Editing a nanobody against a SnoaL-like protein

The target is a SnoaL-like protein from an unclassified Paraburkholderia.

Target sequence: MEKDSTFDQLLSKQALHELVTLYGRAADRGDAGLFASAYHPDATVVSGSYTGPASEFVDLAIGWVRAKVRTYHQFSNELFAVRGDEAIGECYCLCVATQLIDGVPMDNLSGGRYLDRFERRNGIWKFSHRTFVLDWVIEQPSNSKKYPGPRGDWAPHDLVYQHWAAFSNIHGEGNE

Starting nanobody, numbered sequentially along the chain: EVQLVESGGGLVQAGGSLRLSCVASGITGGLRGMAWYRQPPGNERDWVATIGRKSAIYADSVKGRFTVSRDNAKNTLYLQMNSLEPEDTATYYCWDLWRDIWGQGTLVTVSS

Co-folded model of the target and the binder:
Amino acid sequence: MEKDSTFDQLLSKQALHELVTLYGRAADRGDAGLFASAYHPDATVVSGSYTGPASEFVDLAIGWVRAKVRTYHQFSNELFAVRGDEAIGECYCLCVATQLIDGVPMDNLSGGRYLDRFERRNGIWKFSHRTFVLDWVIEQPSNSKKYPGPRGDWAPHDLVYQHWAAFSNIHGEGNE
Amino acid sequence: EVQLVESGGGLVQAGGSLRLSCVASGITGGLRGMAWYRQPPGNERDWVATIGRKSAIYADSVKGRFTVSRDNAKNTLYLQMNSLEPEDTATYYCWDLWRDIWGQGTLVTVSS
Repeated sequence: MEKDSTFDQLLSKQALHELVTLYGRAADRGDAGLFASAYHPDATVVSGSYTGPASEFVDLAIGWVRAKVRTYHQFSNELFAVRGDEAIGECYCLCVATQLIDGVPMDNLSGGRYLDRFERRNGIWKFSHRTFVLDWVIEQPSNSKKYPGPRGDWAPHDLVYQHWAAFSNIHGEGNE
Repeated sequence: EVQLVESGGGLVQAGGSLRLSCVASGITGGLRGMAWYRQPPGNERDWVATIGRKSAIYADSVKGRFTVSRDNAKNTLYLQMNSLEPEDTATYYCWDLWRDIWGQGTLVTVSS
């Protein structure tokens, strides 16, 4: 496929969309391998008080997520610009992080934006840089416990892993 | 088979200190992100601290009193616990976040 062709642009934007989407699953399932696989080895992150290598951020972020009762990331409002093997993007994120405060489950609802740089290396798009910008936060008591049914869980036990098993590797290199 | 074994727990008076160790065996490729958790009697596991390669984050309840560190040559994780309070009484577990494996735990009892 010729770089920067209309078809290459569409395929690249779809790959960037799926990368952003899988990042959310990796965070919410505490899936360290999937989370790390989203970044190039030399990628960098700015998020909250952290500035530095993505490899260190993965450990801290997965630790932070696993310390919660749960997290839930929803991405939307995606814009991408692709030029050859480089791309930039932005997306909006709504996130709920639930934690126990004095034994009481509290939901921290936040809205923010990711400002991203991407590189395609050996045909594979990954993050080269991610900045998270926090726009707002609301904190409130959680009441999801009163509802029955299957619940989210950590990797590899969440139902999503069984769900995709019939189509193993459909998302390709996401688990490197 | 990779295994994590915690040690260093015991009985200590309030205000005292203990140092816990978590030794990893059967490791190929070394240790990456690691964490300490604790389970007070009759309660759920609570997060204590997470350590990456260069930095650490702590639960608010232990910040300033506990320090996590590591010795990569020995595949060992440490938890230095100072200014212990009776509320710190728990079984302490180490966790390898990449391999998703837990140790068997070591009991810490803080008497008033």

All structures and binding changes here come from computer prediction, and none has been measured in the lab.

What does the edit L97F do in the binder's CDR3?

Prediction: The candidate underperforms in silico. Phenylalanine rests against target Asp59 and Ile62, as leucine does, but the salt bridge from binder Asp100 to target Arg66 is lost. The bulkier ring may disturb the surrounding loop.

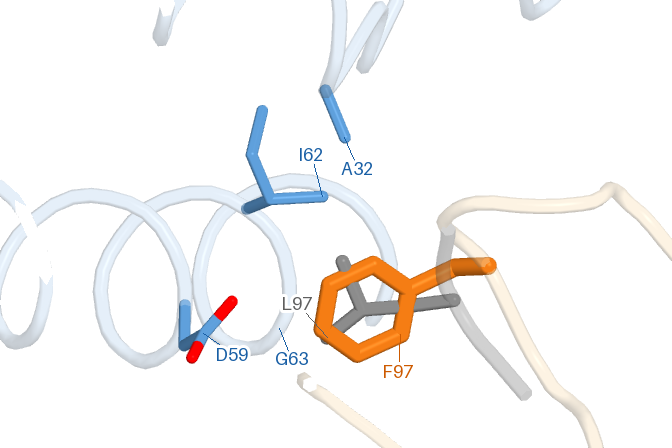
L97F beside target Asp59 and Ile62, with the old side chain gray, the new one orange and target residues blue. In every panel, a dashed line is a polar contact in that particular model; the text counts only contacts that most of the models share.

How does R32K, which swaps one positive residue for another in CDR1, fare?

Prediction: It is predicted to bind more tightly, and it becomes the parent sequence for the following edits. Arginine and lysine both only graze target Asp59, so the contacts do not explain the gain.

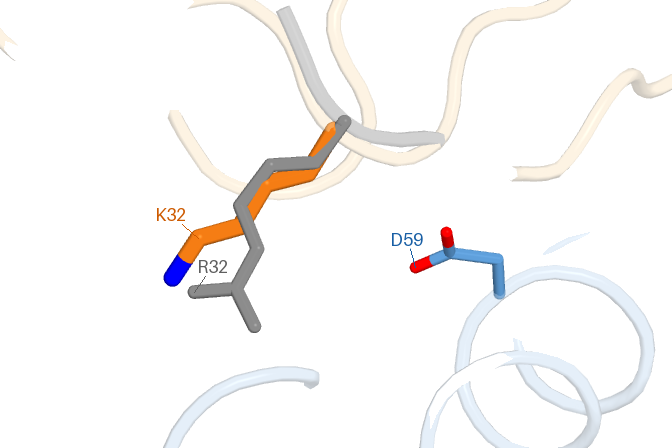
R32K beside target Asp59.

What happens when L97A shortens the CDR3 leucine?

Prediction: The calculation strongly disfavors it. Leucine sits against target Asp59 and Ile62, whereas alanine scarcely reaches target Ala32 and Ile62, probably leaving a gap. Elsewhere, binder Thr50 meets target Leu60, while binder Ile57 parts from target Trp64.

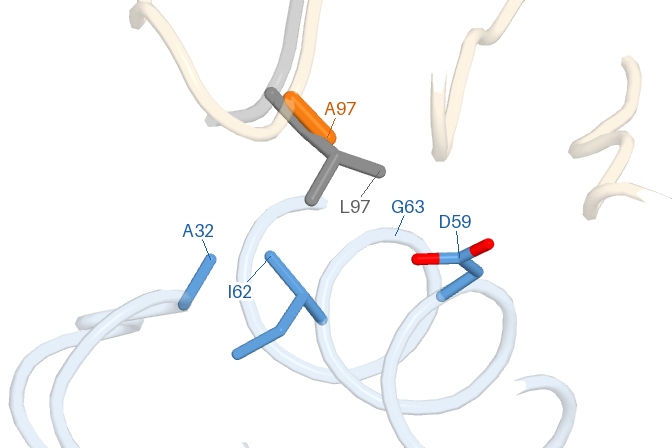
L97A with target Ala32, Asp59 and Ile62.

What is the effect of R53K in CDR2?

Prediction: The edit is predicted to be tolerated, with about the same result as the parent sequence, which keeps Arg53. Either residue hydrogen-bonds to target Glu56 through its backbone, an interaction that needs no particular side chain.

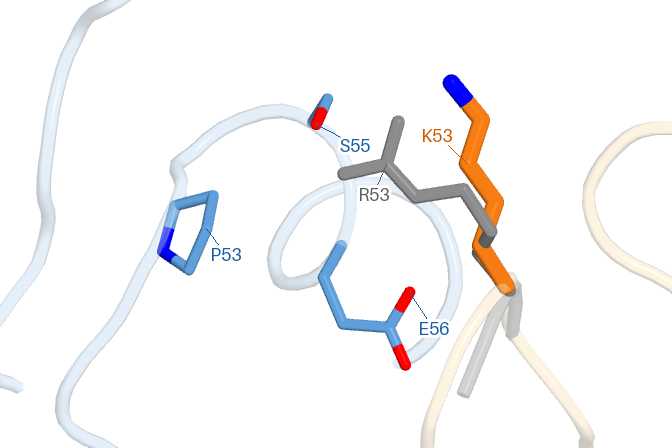
R53K near target Pro53, Ser55 and Glu56.

How does L97I, which replaces the CDR3 leucine with its isomer, compare?

Prediction: This candidate is predicted to bind more weakly. Isoleucine keeps the contact with target Ile62 but gives up target Asp59. It branches closer to the backbone than leucine, which suggests that shape matters here as well as size.

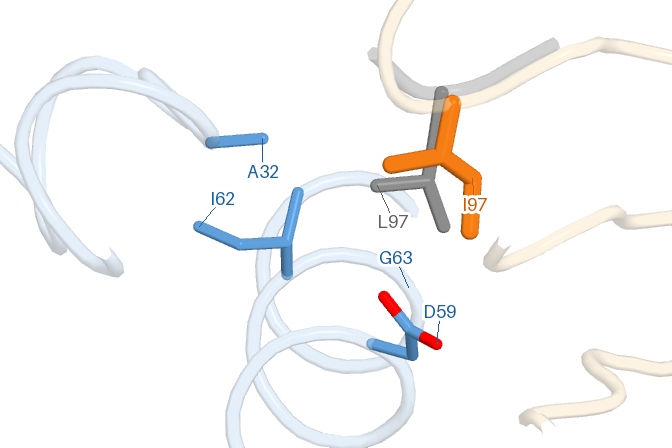
L97I with target Asp59 and Ile62.

What comes of W98Y, an exchange of aromatic rings in CDR3?

Prediction: Tyrosine underperforms in silico. Tryptophan covers target Ala32, Gly33 and Ala36 and hydrogen-bonds to target Asp59. Tyrosine still bonds to Asp59 and leans against it, but no longer reaches Ala36. The broader indole may better cover this helical patch of small residues.

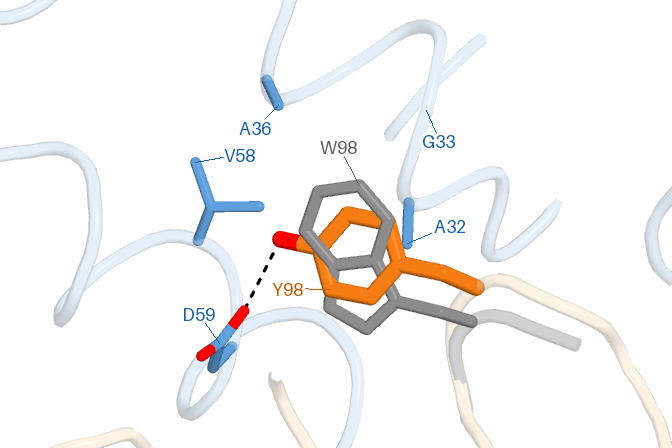
W98Y with target Ala32, Gly33, Ala36 and Asp59.

What if R53L puts a nonpolar side chain in CDR2?

Prediction: The edit is disfavored by the calculation. The backbone hydrogen bond to target Glu56 survives, so the contacts offer no explanation. Since lysine is tolerated, a positive charge may help near this acidic stretch of the target.

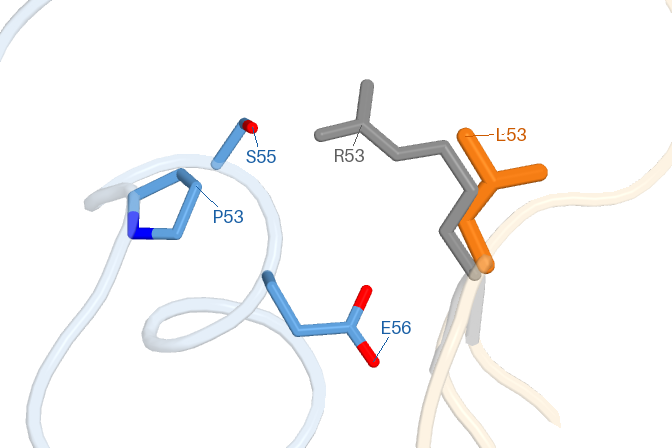
R53L near target Pro53, Ser55 and Glu56.

How does the binder respond to S55P in CDR2?

Prediction: Proline is predicted to be highly damaging. Binder Ser55 hydrogen-bonds to target Glu56 through both backbone and side chain, while the candidate cannot be placed reliably on the target. Proline has neither an amide hydrogen nor a hydroxyl, and it may also distort the loop.

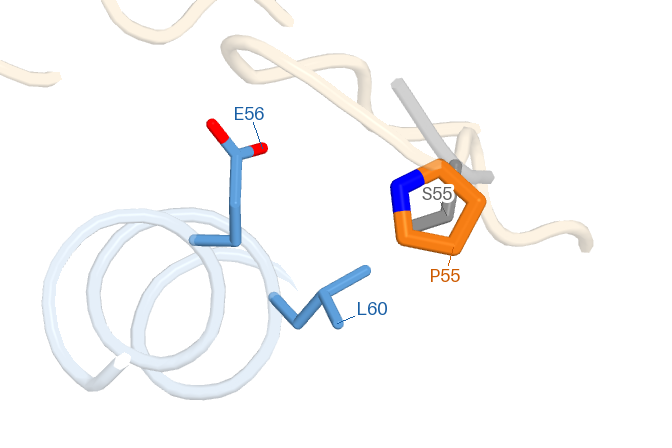
S55P with target Glu56 and Leu60.

What does W95Y do at the start of CDR3?

Prediction: The candidate outperforms the parent sequence in silico, so Tyr95 is carried forward with Lys32. Both rings lie against target Arg66, but tyrosine adds a hydrogen bond to it, a likely source of the gain. Meanwhile, binder Leu97 shifts from target Ile62 to Gly63, and binder Ile57 loses touch with target Trp64.

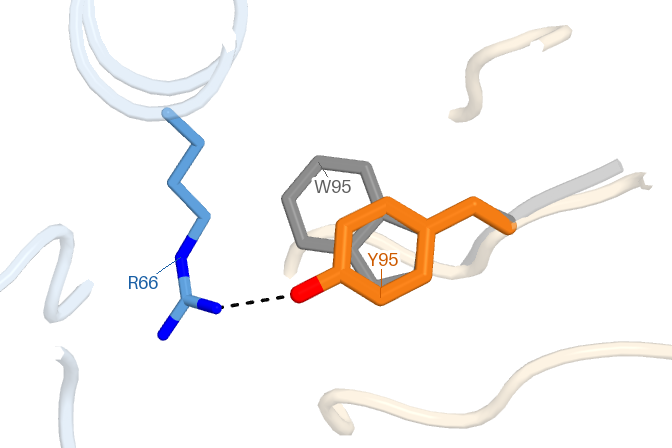
W95Y beside target Arg66.

What happens when W98G puts glycine in CDR3?

Prediction: It underperforms by a wide margin in silico, and no convincing bound arrangement emerges. Glycine has no side chain to cover target Ala32, Gly33 and Ala36 or to bond with target Asp59, so the loop probably loses an anchor.

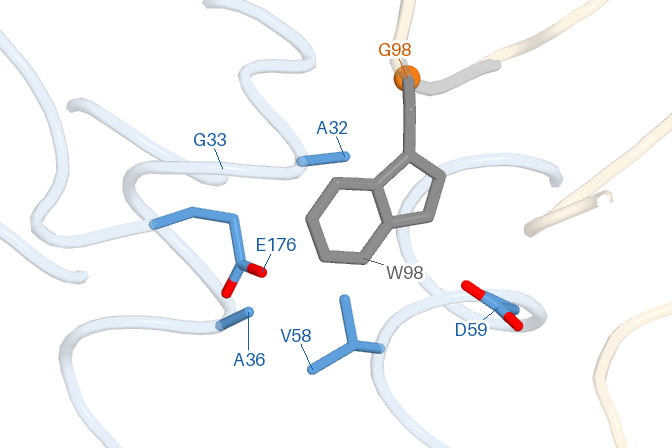
W98G laid onto the parent's pose, with target Ala32, Gly33, Ala36 and Asp59.

And W98R, which places a positive charge at the same position?

Prediction: This candidate is predicted to bind far more weakly. Arginine forms a salt bridge with target Asp59 and a hydrogen bond to the backbone of target Ser55, but keeps only Ala32 of the patch that tryptophan covers. Binder Ile57 and Leu97 gain contact with target Trp64 and Asp59, respectively, while binder Tyr37 loses its bond to the backbone of target Arg66. Charge pairing apparently cannot replace a broad ring here.

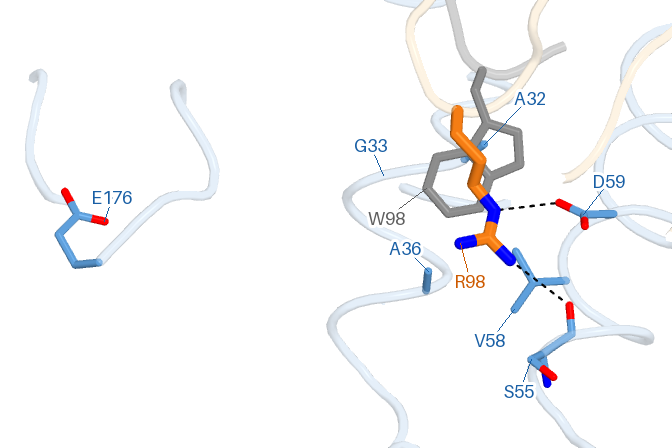
W98R with target Ala32, Ser55 and Asp59.

How does arginine fare one position earlier, as L97R?

Prediction: The calculation heavily disfavors it. Leucine lies against target Gly63, whereas the arginine candidate has no dependable placement. A long, charged side chain is probably hard to accommodate so close to the target helix.

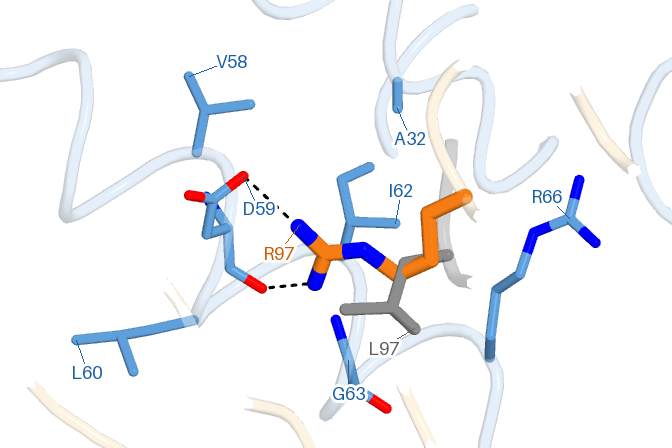
L97R with target Asp59, Ile62, Gly63 and Arg66.

What about L97W, which brings a large ring to that spot?

Prediction: Much weaker binding is predicted. Tryptophan extends the contact from target Gly63 to Asp59, Ile62 and Arg66, but binder Asp100 loses its salt bridge to that arginine, just as with phenylalanine. The extra bulk seems to cost more than the added contact returns.

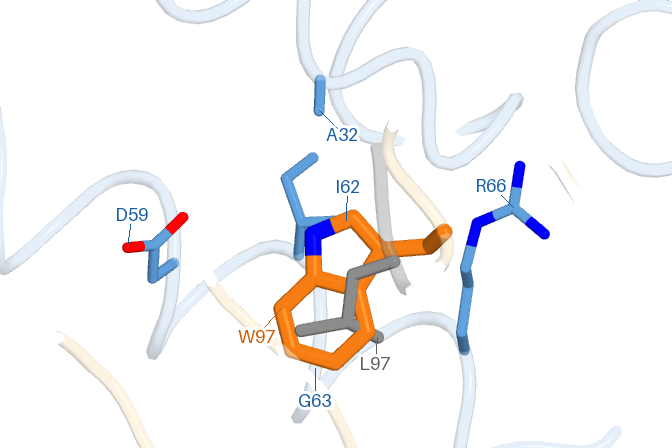
L97W with target Asp59, Ile62, Gly63 and Arg66.

What does D100G do near the end of CDR3?

Prediction: The edit is predicted to be damaging. Aspartate forms a salt bridge with target Arg66, while glycine makes no lasting contact with the target. This supports a role for the charge pair, although added loop flexibility could also contribute.

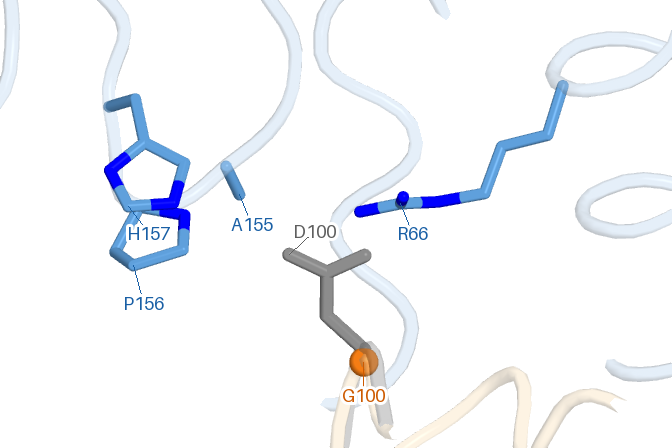
D100G with target Arg66, Pro156 and His157.

What follows from G52D in CDR2?

Prediction: The candidate greatly underperforms in silico. Glycine only brushes target Glu56, Asp59 and Leu60, and with aspartate the binding geometry becomes uncertain. The new carboxylate is plausibly repelled by the acidic target residues, and it may crowd them too.

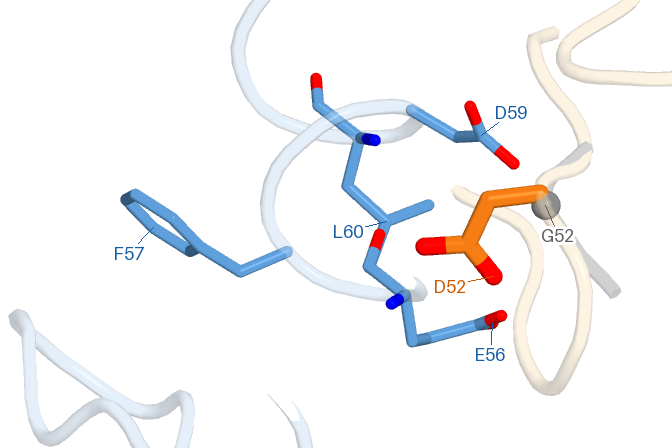
G52D laid onto the parent's pose, with target Glu56, Asp59 and Leu60.

How does G33R in the binder's CDR1 turn out?

Prediction: It is strongly disfavored by the calculation, which finds no reliable complex. Binder Gly33 hydrogen-bonds to target Asp59 through its backbone. Such a close approach probably leaves no room for arginine, despite its complementary charge.

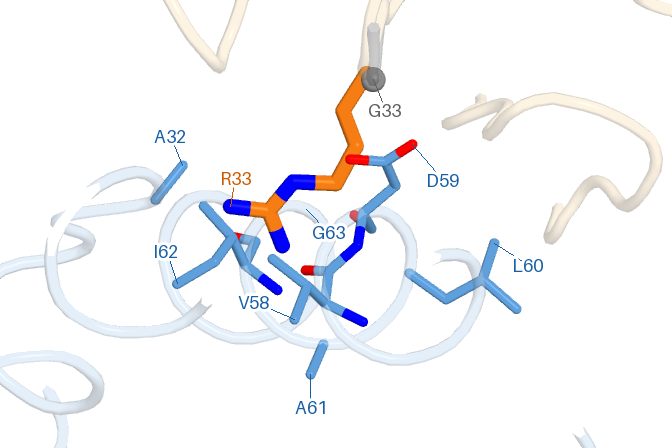
G33R laid onto the parent's pose, with target Asp59, Leu60, Ile62 and Gly63.

What if W98A trades the CDR3 indole for a methyl group?

Prediction: Binding is predicted to be far weaker, and the candidate's position on the target is unresolved. Alanine presumably cannot span target Ala32, Gly33 and Ala36, and its side chain cannot hydrogen-bond to target Asp59.

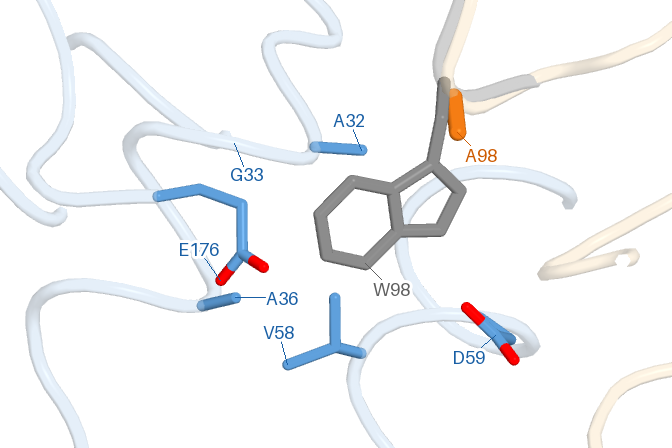
W98A laid onto the parent's pose, with target Ala32, Gly33, Ala36 and Asp59.

What happens when G52A adds a methyl group in CDR2?

Prediction: The edit is predicted to be advantageous and is kept. Alanine nestles against target Glu56, Asp59 and Leu60, which glycine hardly reaches, and binder Lys54 also settles against Glu56. The methyl appears to fill a small gap without the charge or bulk of aspartate.

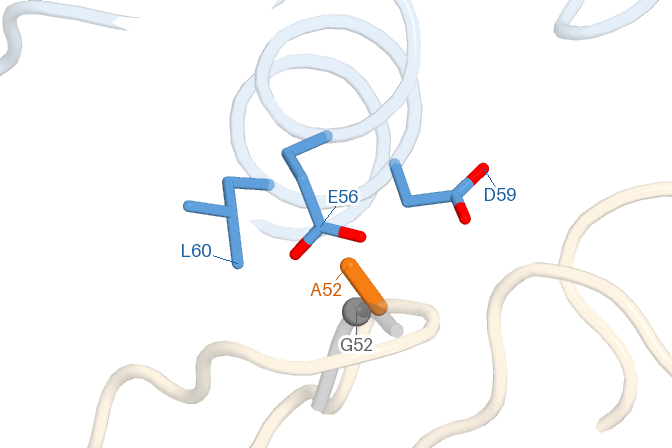
G52A with target Glu56, Asp59 and Leu60.

The best design overall combines R32K, G52A and W95Y, and it far outperforms the starting nanobody in silico, with a confidently predicted interface.

Final sequence: EVQLVESGGGLVQAGGSLRLSCVASGITGGLKGMAWYRQPPGNERDWVATIARKSAIYADSVKGRFTVSRDNAKNTLYLQMNSLEPEDTATYYCYDLWRDIWGQGTLVTVSS

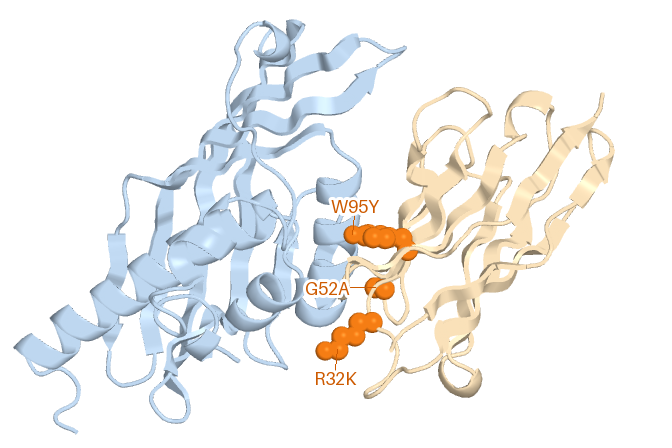
The whole final complex, with the target pale blue, the binder pale orange and the side chains of binder Lys32, Ala52 and Tyr95 as orange spheres.

What does this target want from a binder?

The predictions favor a close fit along the target's helical surface from Glu56 to Ala67. At its acidic end, the backbone of binder residues 53 to 55 and the Ser55 hydroxyl bond to target Glu56, while binder Gly33 bonds to target Asp59. Nearby, the binder does best with a small, uncharged alanine at 52, a positive residue at 53 and, for unclear reasons, lysine at 32. Binder Trp47, Thr50 and Ile57 rest on target Ala67, Gly63 and Leu60, respectively, though no edit tests them.

In CDR3, the predictions favor tyrosine at 95 and aspartate at 100 to hold target Arg66, with the aspartate also reaching target Pro156 and His157 in the final model. Position 97 suits the medium size and particular shape of leucine. Position 98 suits tryptophan, which combines a broad face for target Ala32, Gly33 and Ala36 with a hydrogen bond to target Asp59.

They disfavor arginine at binder position 33, aspartate at 52, leucine at 53, proline at 55, glycine at 100 and every replacement tried at 97 and 98, even those that add new contacts.